The starting design is a nanobody that sits against the strands and adjoining loops of a FixH family protein from a Deltaproteobacteria bacterium.

Target: MTSRLLLLIPLSPLVACGPEAPATIVSAWSESGAALLSLDADTVSLGHDTLTLTVHDEVGEGLVGLSLTIEATMPDMGHGEGSVEILEEGGGVYLLTTHLDMTGLWILDGVILGEPADPFLLAVEAW

Starting binder: QVQLVESGGGLVQPGGSLRLSCAASGSTSNIYEMGWYRQAPGEQRESVASMNIGGNTNYADSVKGRFTISRDNAKNTVALQMNSLKPEDTAVYYCHALSIDGLDYEMYWGQGTQVTVSS

Folding the sequences together gives this model.
Amino acid sequence: MTSRLLLLIPLSPLVACGPEAPATIVSAWSESGAALLSLDADTVSLGHDTLTLTVHDEVGEGLVGLSLTIEATMPDMGHGEGSVEILEEGGGVYLLTTHLDMTGLWILDGVILGEPADPFLLAVEAW
Amino acid sequence: QVQLVESGGGLVQPGGSLRLSCAASGSTSNIYEMGWYRQAPGEQRESVASMNIGGNTNYADSVKGRFTISRDNAKNTVALQMNSLKPEDTAVYYCHALSIDGLDYEMYWGQGTQVTVSS
Repeated sequence: MTSRLLLLIPLSPLVACGPEAPATIVSAWSESGAALLSLDADTVSLGHDTLTLTVHDEVGEGLVGLSLTIEATMPDMGHGEGSVEILEEGGGVYLLTTHLDMTGLWILDGVILGEPADPFLLAVEAW
Repeated sequence: QVQLVESGGGLVQPGGSLRLSCAASGSTSNIYEMGWYRQAPGEQRESVASMNIGGNTNYADSVKGRFTISRDNAKNTVALQMNSLKPEDTAVYYCHALSIDGLDYEMYWGQGTQVTVSS
């Protein structure tokens, strides 16, 4: 989560992080249609993981400065507890830190805060 | 109002294969994802494999390389080919479907089919 792990690996490729735009796997429009929200994967690790959300307007420009909330719940009879923390990285890119404690399908109920609020829905799996 | 019917379970020796099938009927136009969960006695239900409307698949680490989810003859039917079966694969296998329509969603389940891997 922090860049200090990169210091432990001198050739550090990681990477961080490749700046390559990830392949879009899961996408949804916000309710107003003003934003297209896309995840770079449909799967996260059980427990702690990270995931990139990109948010673009109708013409493909990145939406910066958004205040977002995301609640993670299981749509089935599972009793998992989940949370998602959000950090803006710039250019319409938001890092999601997921803490999902049960394997299976999770709904991400999101809101772009504002007046009016602009909800969206995505889904991921925890494995 | 989606109905899911599983078939193909049974008893098989270690190393054997089974093919499960799941047919969806009813209001199937908004199915986003279908897949398989399993539950062994005394265990919580766990995800095994999934396929979404775009054809993207996901597998539990314990089954990768041995199980393959595919669409079988129609977009309303998915199959799970299970090869190299092990005793720890013994469980009731449940087909599921997630329907998403805008901000509304619903999860559907089949009745389950027993898979037993034993000598």

Residues are numbered sequentially along each chain, not by an antibody scheme. Nothing here is measured: every structure and effect on binding is a computed prediction.

The binder's CDR3 lays Leu98, Ile100, Tyr105 and Met107 over a hydrophobic patch formed by target Pro75, Leu105, Ile107 and Leu121. In CDR2, Ser50 and Asn58 hydrogen-bond to target Glu125, which also lies near Glu33 of CDR1. This design is the first baseline.

How would you characterise the impact of Y32L, E33K and M107K on the bound state?

Prediction: It is greatly destabilised. No reliable pose emerges, so the new contacts are unknown. Binder Lys33 could in principle complement target Glu125, but Lys107 puts a charge where methionine rested on target Leu105. No single substitution can be blamed.

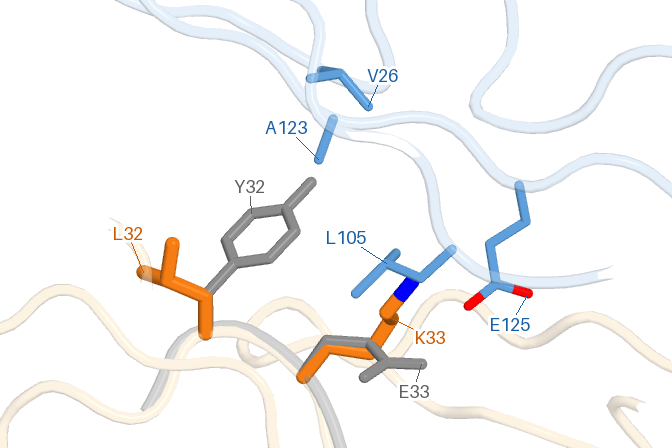
E33K and Y32L on the earlier pose near target Val26, Ala123 and Glu125, with old side chains gray, new ones orange and target residues blue. These views use one predicted model apiece and draw its polar contacts as dashes; the discussion ignores those that don't recur across predictions.

Is the N52P, N56T and Y59E design worse at binding than the baseline?

Prediction: No, it is better, and becomes the baseline. In CDR2, both asparagines only grazed target Asp42. Now Pro52 rests against Asp42 and target Glu125, while binder Thr56 and the Gly54 backbone hydrogen-bond to Asp42. Binder position 59 still hardly reaches target Trp127. Proline may steady the loop, though the credit belongs to the set.

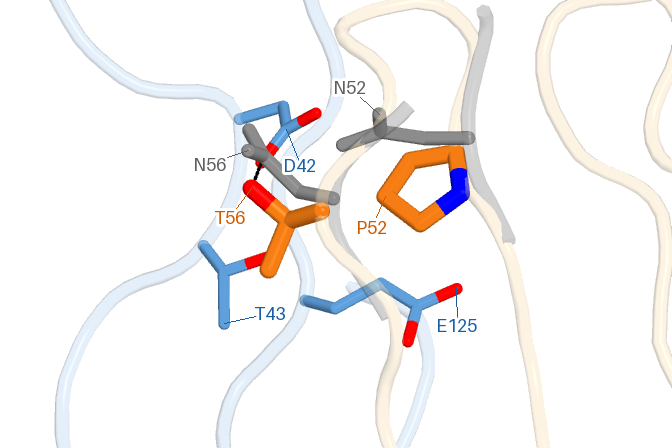
N56T and N52P near target Asp42, Thr43 and Glu125, with the old binder laid onto the new pose.

Do P52D and L98Y improve binding to the target?

Prediction: No, they make it much worse, leaving no dependable pose. Binder Asp52 would bring negative charge beside target Asp42 and Glu125, while Tyr98 may crowd the spot where leucine met target Leu105 and Ile107. Either could be responsible.

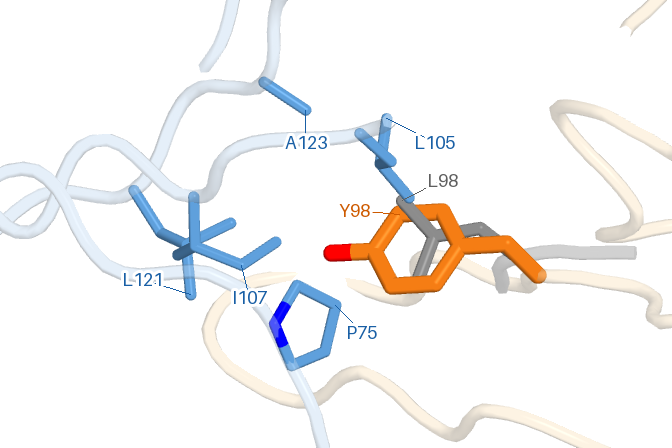
L98Y beside target Pro75, Leu105 and Ile107.

What does P52F do to the bound state?

Prediction: Its stability is essentially unaltered, and Pro52 stays. Phenylalanine keeps the contacts with target Asp42 and Glu125 and adds Leu105 and Val124. However, the pose shifts and binder Gly54 loses its backbone bond to Asp42, so gains and losses may cancel.

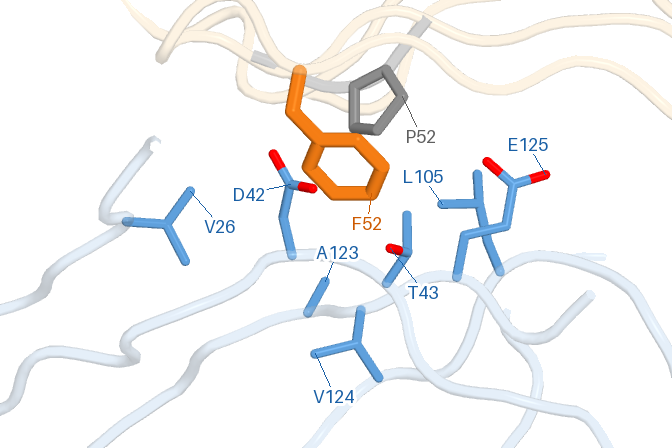
P52F among target Asp42, Leu105, Val124 and Glu125.

Does the E33D and N58F design bind less well than the baseline?

Prediction: Yes, far less well. Binder Asp33 touches target Leu105 but still holds a negative charge near target Glu125. Binder Phe58 remains against target Trp127 yet cannot make asparagine's hydrogen bond to Glu125, a plausible source of the loss.

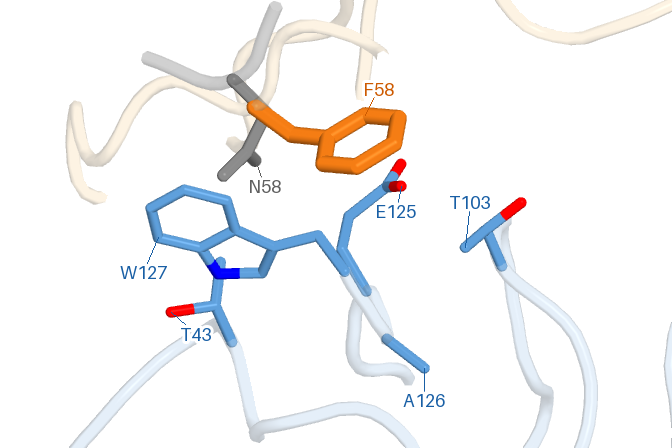
N58F near target Thr43, Glu125 and Trp127.

Do E33S and D104K improve binding?

Prediction: Yes, and both are carried forward. Binder Ser33 hydrogen-bonds to target Glu125, replacing a close approach of like charges. Position 104 in CDR3 makes no lasting contact before or after. Serine is therefore the likelier contributor, although both substitutions make the binder less negative.

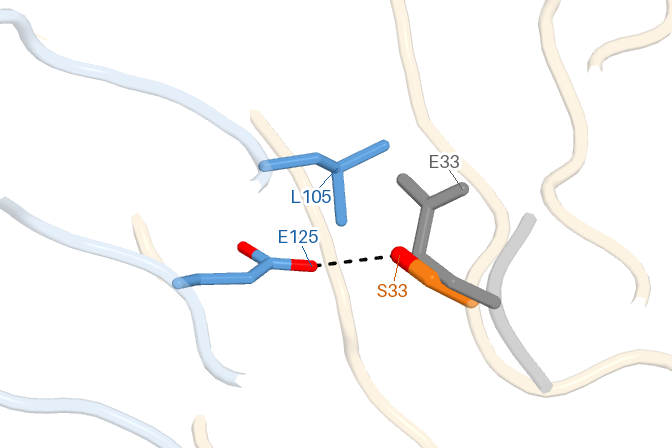
E33S beside target Leu105 and Glu125.

How do N58D, E59Y and L98S affect the bound state?

Prediction: They destabilise it severely, and the binder cannot be placed with confidence. Its Asp58 would set an acid against target Glu125, where asparagine donated a hydrogen bond. Its Ser98 would give up leucine's hydrophobic fit with target Pro75, Leu105 and Ile107. Both are plausible costs.

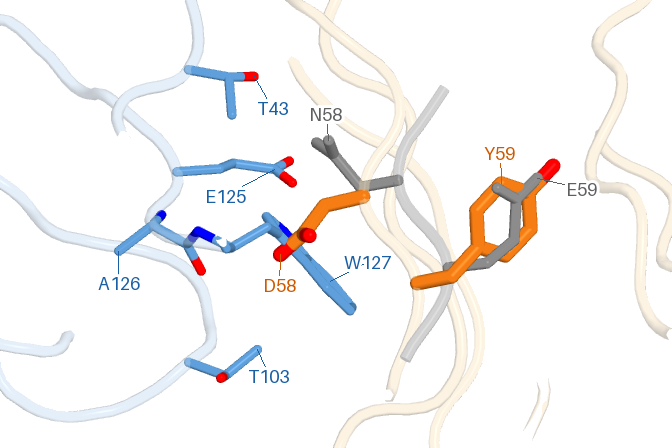
N58D and E59Y on the earlier pose near target Thr43, Glu125 and Trp127.

Is the P52L and N58Y design a weaker binder than the baseline?

Prediction: Yes, much weaker. Binder Tyr58 hydrogen-bonds to target Asp42 and Thr43 but not to Glu125. That glutamate also loses its contact with binder position 52 and its bond to binder Ser33, suggesting that the new bond cannot make up for deserting it.

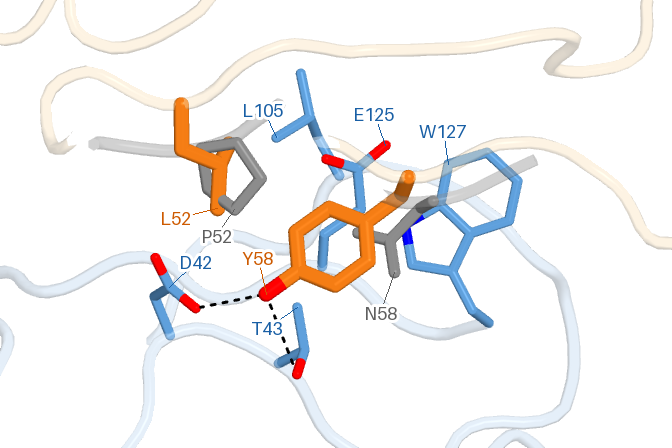
N58Y and P52L near target Asp42, Thr43, Glu125 and Trp127.

Does pairing Y32L with N58Y improve binding?

Prediction: No, it makes binding far worse. In the baseline, binder Tyr32 lies on target Val26 and Ala123 and bonds to the Ala123 backbone. The variant docks differently, with Leu32 against target Ala23 and Leu105, and Tyr58 against target Thr103 and Gly104. The hydrogen bonds from both binder positions disappear.

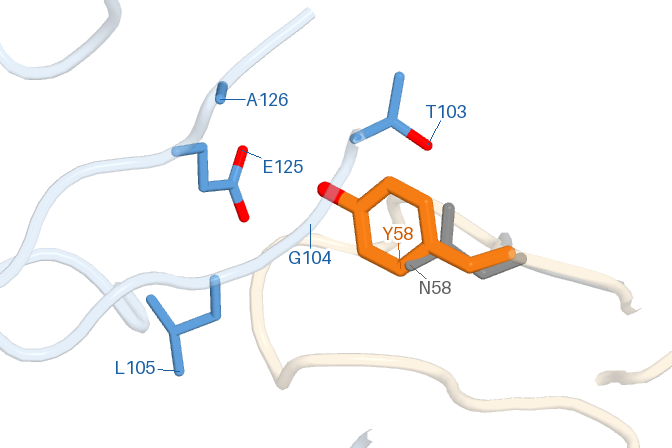
N58Y near target Thr103, Gly104 and Glu125, with the old binder laid onto the new pose.

How would you characterise the impact of T56H on the bound state?

Prediction: It is destabilised. Histidine still touches target Thr43 but loses both bonds that threonine made to target Asp42, and the backbone bond from binder Gly55 goes too. A compact hydroxyl side chain seems to suit this carboxylate better than a ring.

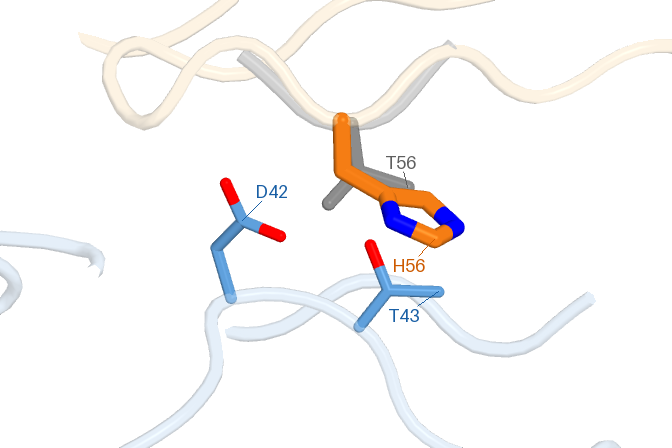
T56H beside target Asp42 and Thr43.

Is the design with N58F alone worse at binding than the baseline?

Prediction: Yes, it is far worse. The ring lies against target Thr43 and Trp127, but the hydrogen bonds to Thr43 and Glu125 vanish, and binder Ser47 and Ser50 lose touch with Trp127. Phenylalanine apparently both removes polar partners and displaces its neighbours.

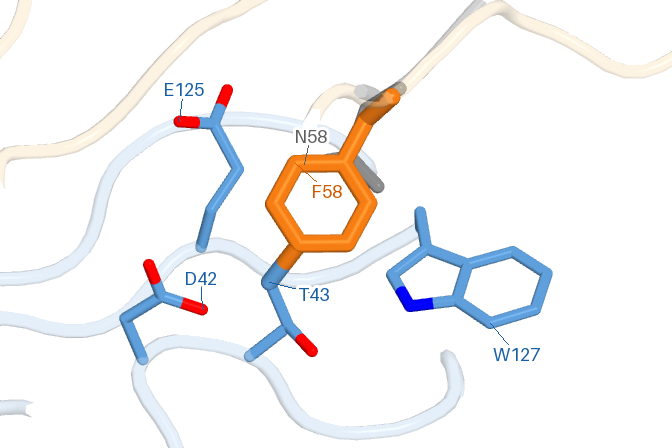
N58F among target Asp42, Thr43, Glu125 and Trp127.

Do P52L, N58S and E59Y improve binding?

Prediction: No, they are roughly neutral, and the baseline stands. Binder Leu52 keeps proline's partners, and Tyr59 only brushes target Trp127. Binder Ser58 stays on Trp127 without asparagine's hydrogen bonds, and Ser33 and Gly54 lose theirs too. The contacts do not explain why this costs so little.

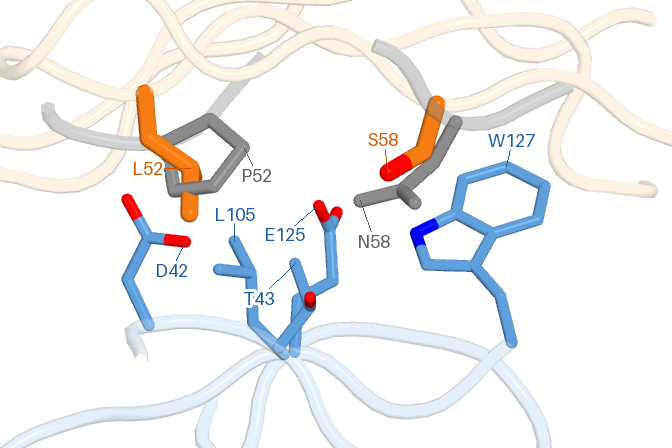
P52L and N58S near target Asp42, Thr43, Glu125 and Trp127.

What effect does Y32W have on the bound state?

Prediction: It is stabilised, and this design becomes the baseline. In CDR1, tryptophan gives up tyrosine's bond to the target Ala123 backbone but still covers Val26 and Ala123, and extends to target Asp42, Leu105, Val124 and Glu125. The broader ring's packing probably outweighs the lost bond.

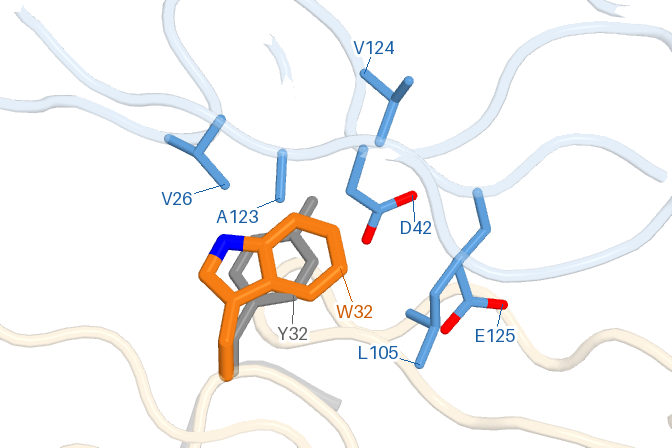
Y32W among target Val26, Asp42, Leu105, Ala123, Val124 and Glu125.

Is the S50K, Y105M and M107I design worse at binding than the baseline?

Prediction: Yes, by a wide margin, with no trustworthy pose. Binder Ser50 bonded to target Glu125 beside Trp127, where lysine may be too long despite its favorable charge. In CDR3, Tyr105 and Met107 covered the hydrophobic patch around target Pro75, and their replacements may fit it poorly.

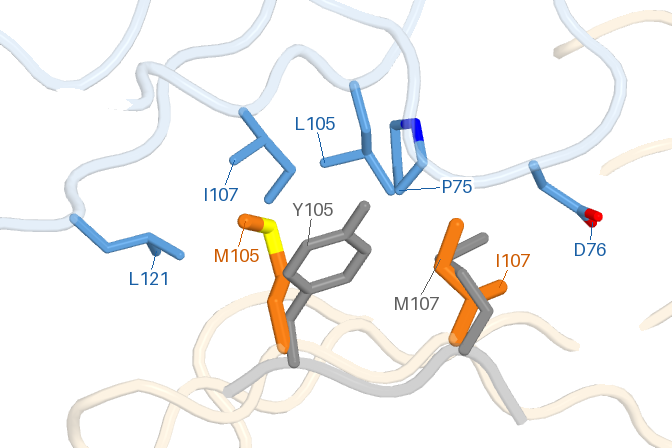
Y105M and M107I on the earlier pose near target Pro75, Leu105, Ile107 and Leu121.

Do G54L and N58I improve binding to the target?

Prediction: No, they make it worse. Binder Leu54 keeps the backbone bond to target Asp42 and adds contacts including Thr24, Ile25 and Val26. Binder Ile58, however, cannot hydrogen-bond to target Thr43 or Glu125, and binder Ser47 and Ser50 leave target Trp127. These losses may outweigh the extra packing.

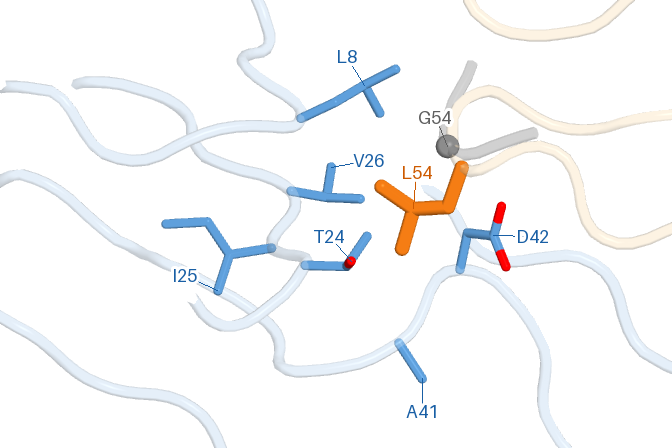
G54L near target Thr24, Ile25, Val26 and Asp42.

The best design carries Y32W, E33S, N52P, N56T, Y59E and D104K. It is predicted to bind far better than the start, with a confidently modelled interface.

Final binder: QVQLVESGGGLVQPGGSLRLSCAASGSTSNIWSMGWYRQAPGEQRESVASMPIGGTTNEADSVKGRFTISRDNAKNTVALQMNSLKPEDTAVYYCHALSIDGLKYEMYWGQGTQVTVSS

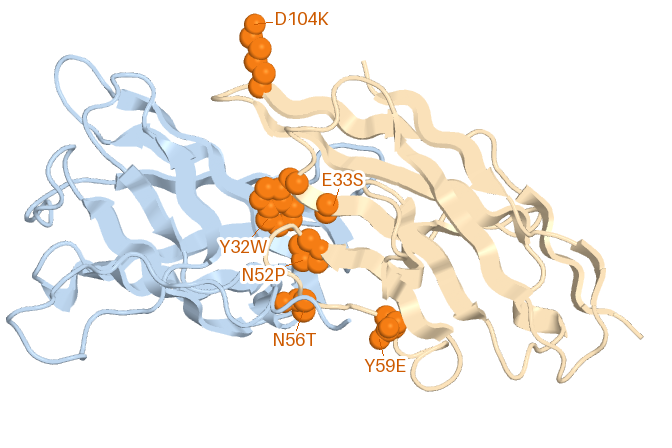
The whole final complex, with the target pale blue, the binder pale orange and side chains that differ from the start as orange spheres.

The predictions favor a binder that meets target Asp42 and Glu125 with compact, neutral hydrogen-bonding groups: Ser50, Thr56, Asn58 and the backbone of Gly54 and Gly55, with Pro52 packed alongside and serine in place of an acid at 33. They also favor a broad aromatic ring at binder position 32. Hydrophobic CDR3 residues Leu98, Ile100, Leu103, Tyr105 and Met107 carry the other side of the interface, though those that were varied always changed alongside other substitutions.

The predictions argue against acids facing target Glu125, polar replacements over the hydrophobic patch, and large or hydrophobic side chains at binder position 58. Added contact does not reliably help when it costs the CDR2 hydrogen bonds.